# Reading a Helical Interface: A Minibinder Against a Bacterial Nucleotidyltransferase

The target is a bacterial nucleotidyltransferase, a member of a broad group of enzymes that transfer nucleotides onto other molecules. The sequence used here may be only one domain of the protein.

Target sequence: MNRRDVLSEIRNLKLPAGEYIVVGGAALAARGIRDTDDIDIVVTQSLFAELERAGWALKIRPNGKPGLHRGRVEAYLDVNCGDFERSTPWLLAHAELVDEIPVIDLETLARFKAGYGREKDVQDLRLIAKHLLMKDAAGEGAA

The site lies in the later part of this chain, on helical segments between E107 and A137, with G117 and R118 in a loop. It has two characters. V122, L125, A129, L132, L133 and M134 offer nonpolar surface, with A110 and A114 nearby. Around them sit charged groups: the basic R111, K113, R126 and K130, and the acidic E107, E119, D121 and D136.

The binder is a minibinder of 78 residues.

Starting design: SLTKEEAEKKIELMDELFDAFDEIVEEAAKEKGISKSKAERALYQFLREMFFYLAVNPRANPTLEEVLKRFFERLDQQ

Co-folded model of the target and the binder:
Amino acid sequence: MNRRDVLSEIRNLKLPAGEYIVVGGAALAARGIRDTDDIDIVVTQSLFAELERAGWALKIRPNGKPGLHRGRVEAYLDVNCGDFERSTPWLLAHAELVDEIPVIDLETLARFKAGYGREKDVQDLRLIAKHLLMKDAAGEGAA
Amino acid sequence: SLTKEEAEKKIELMDELFDAFDEIVEEAAKEKGISKSKAERALYQFLREMFFYLAVNPRANPTLEEVLKRFFERLDQQ
């Protein structure tokens, strides 16, 4: 899924404003940084319960925390699986809007990926760094 | 403020490190007398931290030599 696919799939879910934020590889795809195979979102407890009632399948994550999935979308109460943690209310309050879709900011995403300790995150951190460096260089003329 | 040329030089550094991954592992294993597997794991951990550092510190300007020196010094601490 590229940028268009990710944003379209999220819009089609018609999720309530202020109750979710796009994270993981989908946050990179939403910014055109790389494609993703799935869409990870962090949701409030209220939305989590609503999705479960709507028939999203419960799946216990390797860390013992609950998750919900439907198709390519996975919903979590948090992504605090490593050495860096942020509360879900904090993430929701600091979400960046990408075409009206709430998405985790790249600095916070980089901090999560650095904290996870996974080999696959090395490439993502490289891509984030490149994107931020090019954005900074392009934005120098925005004065 | 970061120029386009400065940003491109940093991107080239990250690309060189990523493209030279196997060569760095081979040299580390040989020089430090450790297994390739141990050197590989150490380099994955190091690059994750280095790319994170570059991602959140756009003013950081390490040279390739400085980065490789930091990696080999880190191996001595292990």

Two binder helices do most of the work. On helix 1, A7 and K10 rested against the target's L133, I11 against K130 and M134, and M14 against A129 and K130. D15 formed a salt bridge with R126 and K130, and F18 sat by Q123 and R126. On helix 2, Y44 met E119 and V122, while R48 reached the loop at G117 and hydrogen-bonded to its backbone. F51 lay over V122, L125 and R126, F52 over A110, R111 and A114, A55 against A129, and V56 against E107. L2, near the binder's start, touched L133 and D136.

Everything that follows, structures and outcomes alike, is a computer prediction based on how a model scores the interface; nothing was measured at the bench. Each round changed the running best, which was replaced only when a variant ranked above it.

## Round 1: F51I

F51 sits mid-helix 2, where its ring covered the target's V122, L125 and R126. The swap put a smaller, branched, nonpolar side chain in its place.

Predicted affinity held steady, and the starting design remained the running best. I51 made only light contact with L125 and A129, and M14 lost its hold on K130. Isoleucine is still greasy, which may be why the smaller side chain was tolerated.

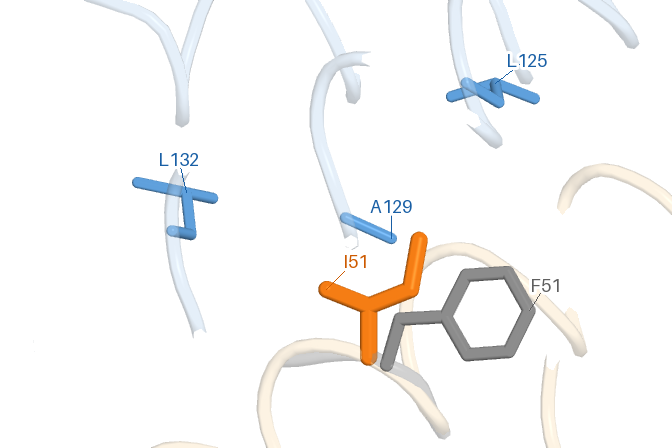
Close-up of F51I, with the old binder laid onto the new pose: old side chain gray, new one orange, and target residues L125, A129 and L132 blue. Throughout, dashed lines are the polar contacts of just the one model drawn; the text goes by what most predictions agree on, which may be fewer bonds.

## Round 2: I11Q + Y44R

This round changed both helices. I11, on helix 1, lay against the target's K130 and M134; Y44, on helix 2, lay against E119 and V122. The first swap traded a nonpolar side chain for a polar one, and the second put a positive charge near the acidic E119.

Predicted affinity fell sharply, and the pair was dropped. The model could no longer place the binder with confidence, so there are no new contacts to interpret. Glutamine may have been too polar for I11's place beside M134, but the two swaps came together and the blame cannot be divided.

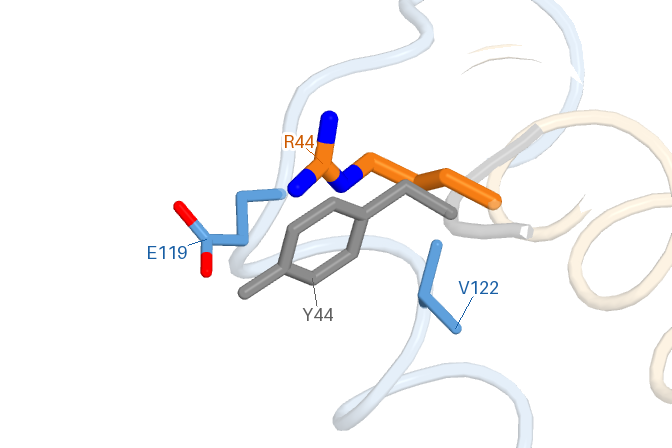
Close-up of Y44R, with target residues E119 and V122.

## Round 3: F51W

Position 51 came up again, this time with a larger aromatic. In the running best, F51 still covered V122, L125 and R126.

Predicted affinity dropped steeply, and F51 stayed. The model found no dependable placement for the variant. Since the smaller isoleucine had been tolerated here, tryptophan's bulk is the likelier problem, though that is an inference.

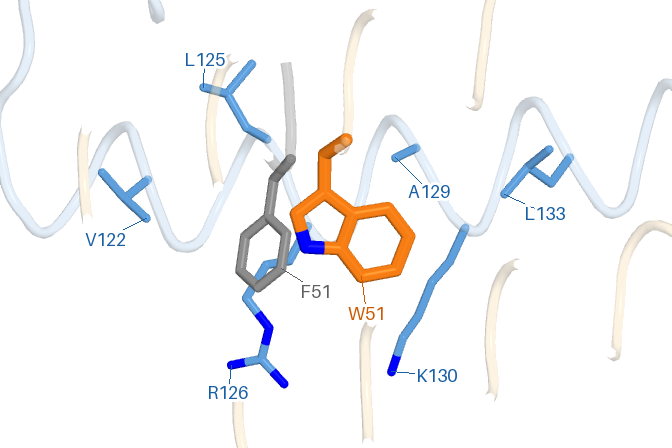
Close-up of F51W, with target residues V122, L125, R126, A129, K130 and L133.

## Round 4: A29V

A29 lies on helix 1, away from the interface, with no steady contact to the target. Valine adds a little nonpolar bulk.

Predicted affinity rose, and A29V became part of the running best. V29 made no steady contact with the target either, so the interface does not explain the gain. An effect within the binder itself is possible, but the contacts cannot show it.

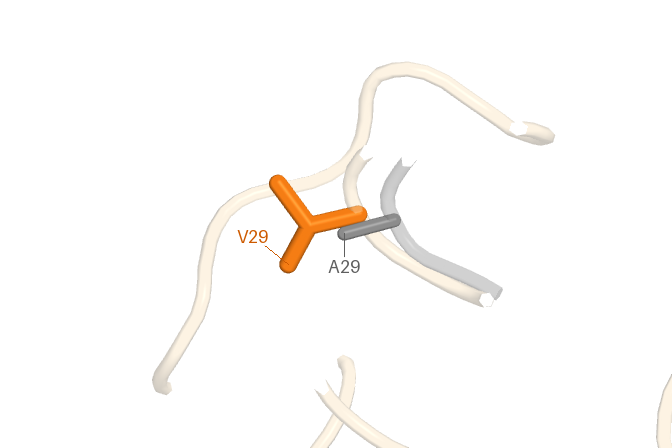
Close-up of A29V, a position with no target residue close enough to be drawn.

## Round 5: R48W + P58V

R48, on helix 2, packed against the target's G117, V122 and L125. P58, in the loop after that helix, only grazed D136. One swap replaced a long, charged side chain with a bulky aromatic; the other replaced proline with valine.

Predicted affinity fell, and both original residues were kept. W48 shifted to A114 and L125 and hydrogen-bonded to the backbone of A110, giving up G117 and V122. F52 lost its contact with R111, while V58 grazed D136 much as the proline had. The lost loop contact may have mattered, but the swaps were not tested apart.

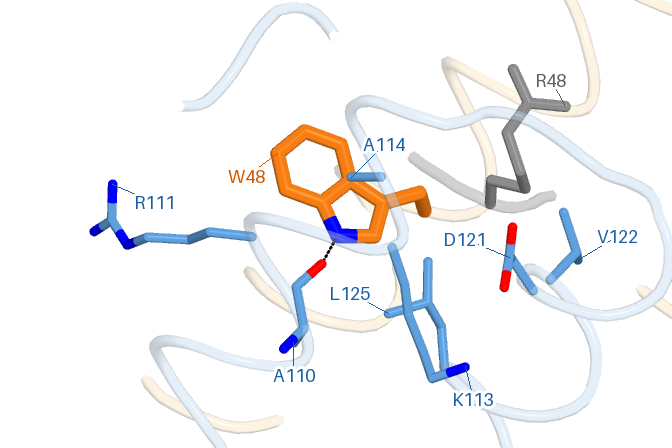
Close-up of R48W, with target residues A110, R111, K113, A114, D121, V122 and L125.

## Round 6: T3V

T3 is in the loop at the binder's start, where it had only slight contact with the target's A137. Valine is similar in size but lacks threonine's hydroxyl.

Predicted affinity fell heavily, and T3 was retained. The model lost confidence in the binder's placement. So faint a contact with A137 does not account for so large a drop, and the cause remains open.

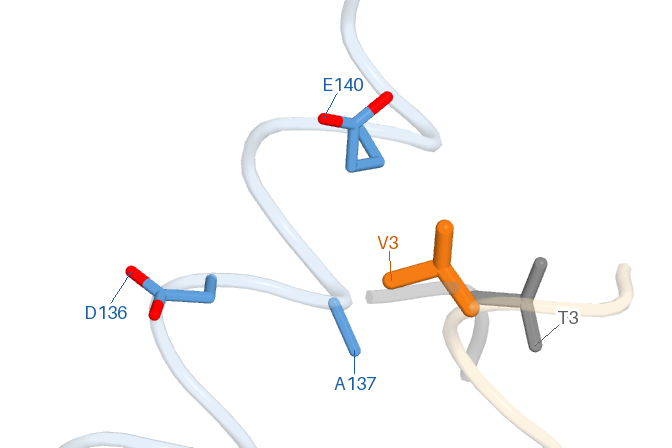
Close-up of T3V, with target residues D136, A137 and E140.

## Round 7: F18W

F18, on helix 1, packed against the target's V122, Q123 and R126. Tryptophan is larger, still aromatic, and able to hydrogen-bond.

Predicted affinity was essentially unchanged, so F18 stayed. W18 kept all of the old contacts and added a hydrogen bond to Q123, while M14 picked up R126. The larger aromatic evidently fitted, but the added contacts brought no predicted benefit.

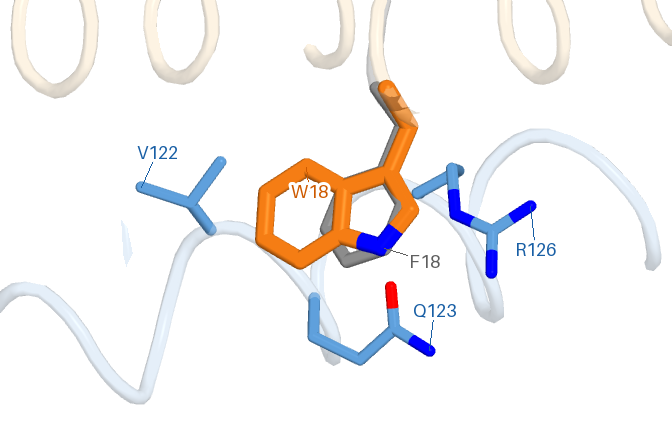
Close-up of F18W, with target residues V122, Q123 and R126.

## Round 8: L47F

L47, on helix 2, packed against the target's V122. The swap exchanged one nonpolar side chain for a larger, aromatic one.

Predicted affinity stayed level, and L47 was kept. F47 touched V122 only lightly. Both residues are nonpolar, which may explain why the exchange mattered so little.

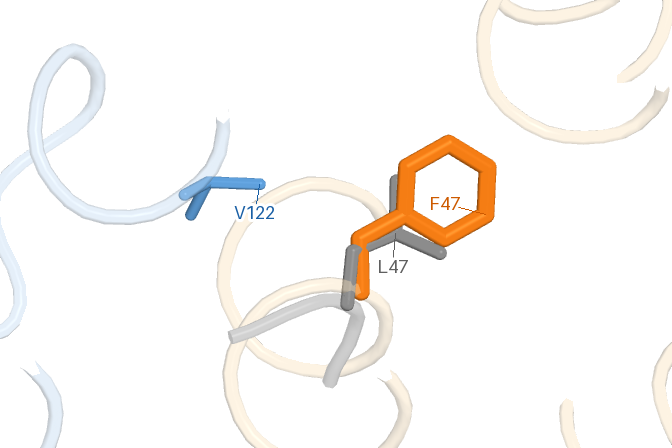
Close-up of L47F, with target residue V122.

## Round 9: A55G

A55 sits on helix 2, its small side chain against the target's A129. Glycine removes that side chain altogether, and it usually makes a helix more flexible.

Predicted affinity climbed, and A55G joined A29V in the running best. G55 had only faint contact with A129 and L132, while M14, on the other helix, gained contact with R126. The smaller residue may have let the surfaces settle differently, but the contacts only hint at this.

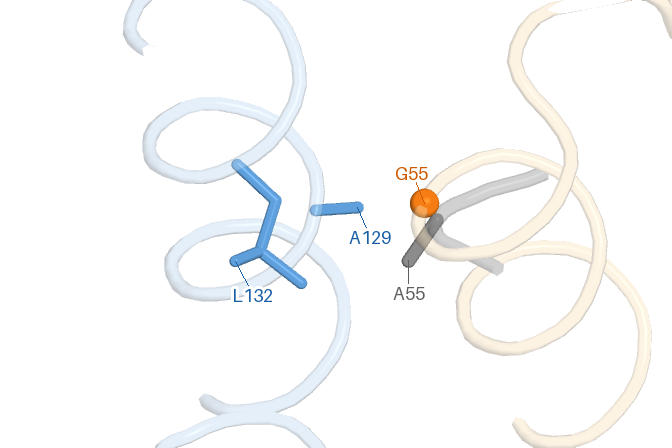
Close-up of A55G, with target residues A129 and L132.

## Round 10: Y44N

In the running best, Y44 packed against the target's E119 and V122 and also hydrogen-bonded to E119. Asparagine is polar but much smaller, with no ring.

Predicted affinity barely moved, and Y44 remained. N44 still packed against V122 but lost E119. The model therefore seems to place little weight on the E119 contact.

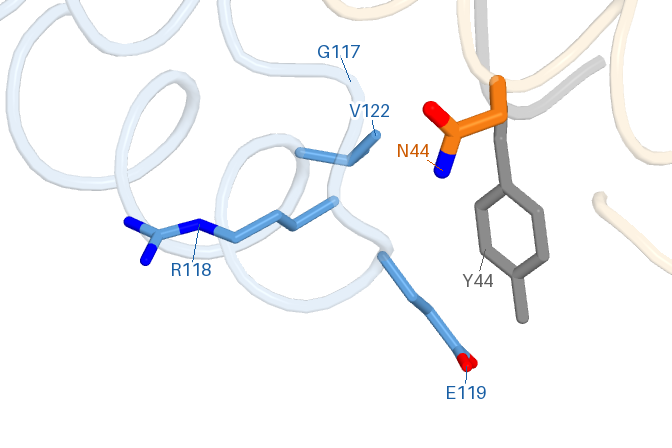
Close-up of Y44N, with target residues G117, R118, E119 and V122.

## Round 11: F52L

F52, next to F51 on helix 2, packed against the target's A110 and R111. Leucine is smaller and not aromatic, but just as nonpolar in character.

Predicted affinity improved, and F52L was carried forward. L52 kept both contacts. Elsewhere, R48 regained a hydrogen bond to the backbone of G117, and M14 let go of R126. A compact nonpolar side chain appears to be enough beside A110.

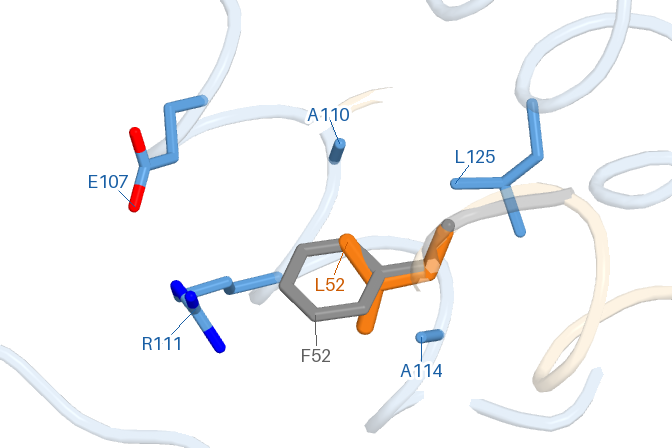
Close-up of F52L, with target residues E107, A110, R111, A114 and L125.

## Round 12: K10G

K10, on helix 1, lay along the target's L133. Glycine removes both its long chain and its charge.

Predicted affinity was about the same, and K10 was kept. G10 scarcely reached L133, but P58 now packed there and L2 packed against D136. Those neighboring contacts may have made up for the lost side chain.

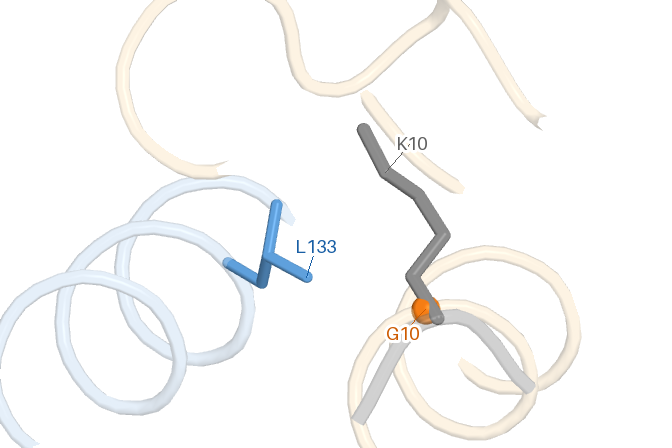
Close-up of K10G, with target residue L133.

## Round 13: M14D

M14, at the middle of helix 1's contact surface, packed against the target's A129 and K130. Aspartate is short and negatively charged, and K130 is positively charged.

Predicted affinity collapsed, and M14 stayed. The model offered no reliable placement. An acid might have been expected to suit K130, but it cannot replace methionine's nonpolar surface against A129, which is the likelier reason for the loss.

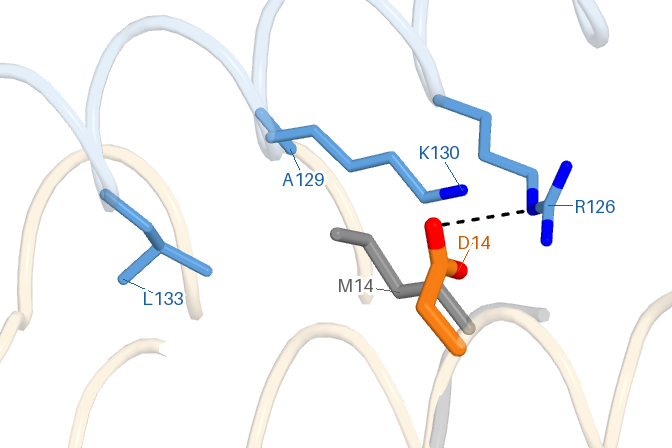
Close-up of M14D, with target residues R126, A129, K130 and L133.

## Round 14: M14I + F18N

Two helix 1 positions changed together. M14 again covered A129 and K130, and F18 lay against V122, Q123 and R126. Isoleucine keeps position 14 nonpolar but branched; asparagine makes position 18 small and polar.

Predicted affinity rose, and both swaps entered the running best. I14 packed against R126 and K130, while N18 packed against R126 and hydrogen-bonded to Q123. I11 gained L133, D15 packed against K130, and P58 reached D136; in exchange, L2 lost L133 and R48 lost its hydrogen bond to G117. A polar residue plausibly suits the Q123 and R126 surroundings, but the gain belongs to the pair.

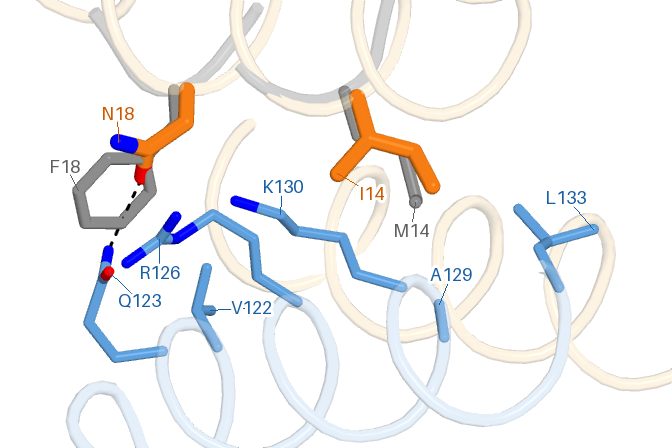
Close-up of M14I and F18N, with target residues V122, Q123, R126, A129, K130 and L133.

## Round 15: F51D + L52D

These swaps placed two acids side by side on helix 2. F51 covered V122, L125 and R126, and L52 covered A110 and R111, so each position lies near both nonpolar surface and an arginine.

Predicted affinity plunged, and F51 and L52 were kept. No trustworthy placement emerged. Having arginines nearby evidently did not make up for two lost nonpolar side chains, though the round cannot say which loss weighed more.

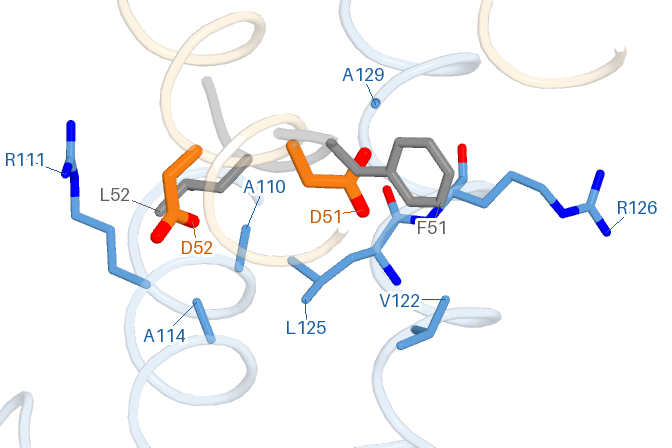
Close-up of F51D and L52D, with the variant laid onto the earlier design's pose and target residues A110, R111, A114, V122, L125, R126 and A129.

## Round 16: Y44Q

Y44 still packed against the target's E119 and V122. Glutamine is polar like asparagine, but one carbon longer.

Predicted affinity showed no real change, and Y44 remained. Q44 kept both contacts, while R48 packed against D121 and hydrogen-bonded to the backbone of G117. As with asparagine, an uncharged polar side chain was an adequate stand-in for tyrosine.

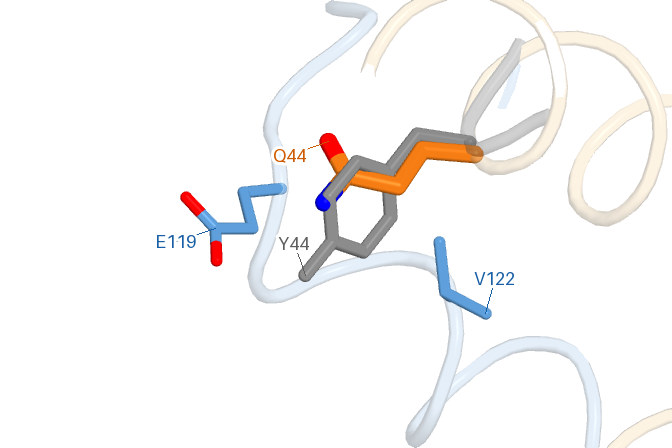
Close-up of Y44Q, with target residues E119 and V122.

## Round 17: L54D

L54, on helix 2, only brushed the target's L133. The swap replaced a nonpolar side chain with a charged one.

Predicted affinity fell drastically, and L54 was retained. The model lost its confident placement. The slight contact with L133 cannot explain such a large effect; leucine may matter more within the binder, but that is conjecture.

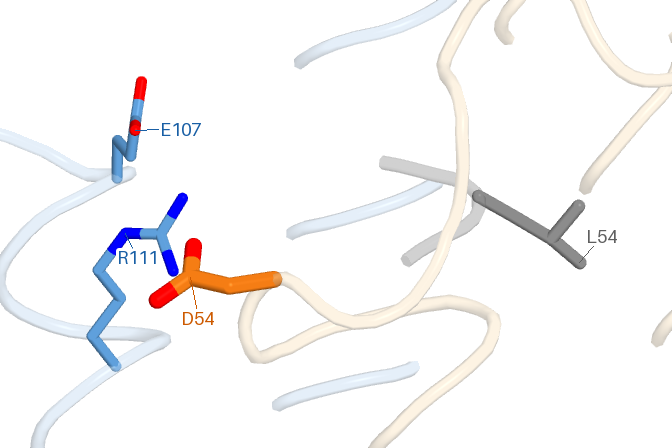
Close-up of L54D, with the variant laid onto the earlier design's pose and target residues E107 and R111.

## The Final Design

The overall best is the design from round 14, which carries M14I, F18N, A29V, F52L and A55G. Its predicted affinity is far above that of the starting design, and the model places it with confidence.

Final design: SLTKEEAEKKIELIDELNDAFDEIVEEAVKEKGISKSKAERALYQFLREMFLYLGVNPRANPTLEEVLKRFFERLDQQ

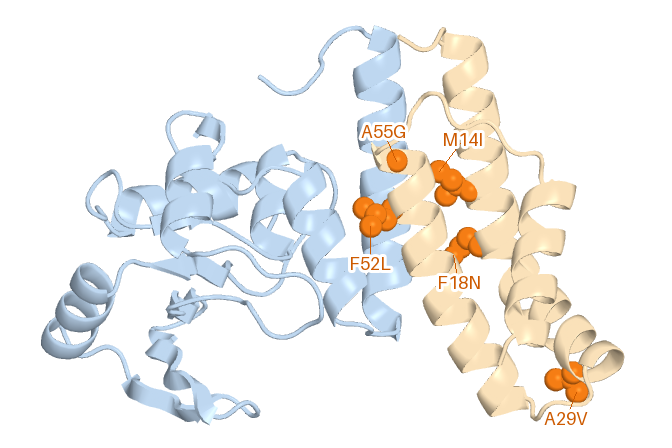
The whole final complex, with the target in pale blue, the binder in pale orange, and side chains that differ from the start shown as orange spheres.

## What This Target Wants from a Binder

The predictions favor a nonpolar center flanked by selected polar contacts. On helix 2, position 51 should be nonpolar and of moderate size: phenylalanine and isoleucine ranked alike against V122 and L125, while tryptophan lost the pose. Position 52 favors leucine over phenylalanine beside A110 and R111. Acids are best avoided at both, though they were tried there only as a pair.

On helix 1, position 14 needs a nonpolar side chain over A129 and K130. Aspartate failed there in the model, and isoleucine did well, though only alongside F18N. Position 18 is more flexible: phenylalanine and tryptophan were equivalent, and asparagine, facing Q123 and R126, was part of the improved pair. Keeping I11 nonpolar near L133 and M134 is the cautious choice, since its one replacement, glutamine, was tested together with Y44R.

At the edges, R48 is worth keeping for its reach to the G117 and R118 loop, although its only replacement was also tested in a pair. Position 44 accepts tyrosine, asparagine or glutamine near E119 and V122; arginine there remains unresolved. Positions 10 and 47 tolerated change, and glycine was favored at 55. D15's salt bridge with R126 and K130 persists in the final model and looks well matched in charge, but it was never tested by substitution.

Finally, contact alone is an incomplete guide. T3 and L54 barely met the target, yet changing either one cost a great deal in the predictions, while A29V helped without touching the target at all. The predictions favor leaving T3 and L54 alone, keeping V29, and treating the reasons for all three as open questions.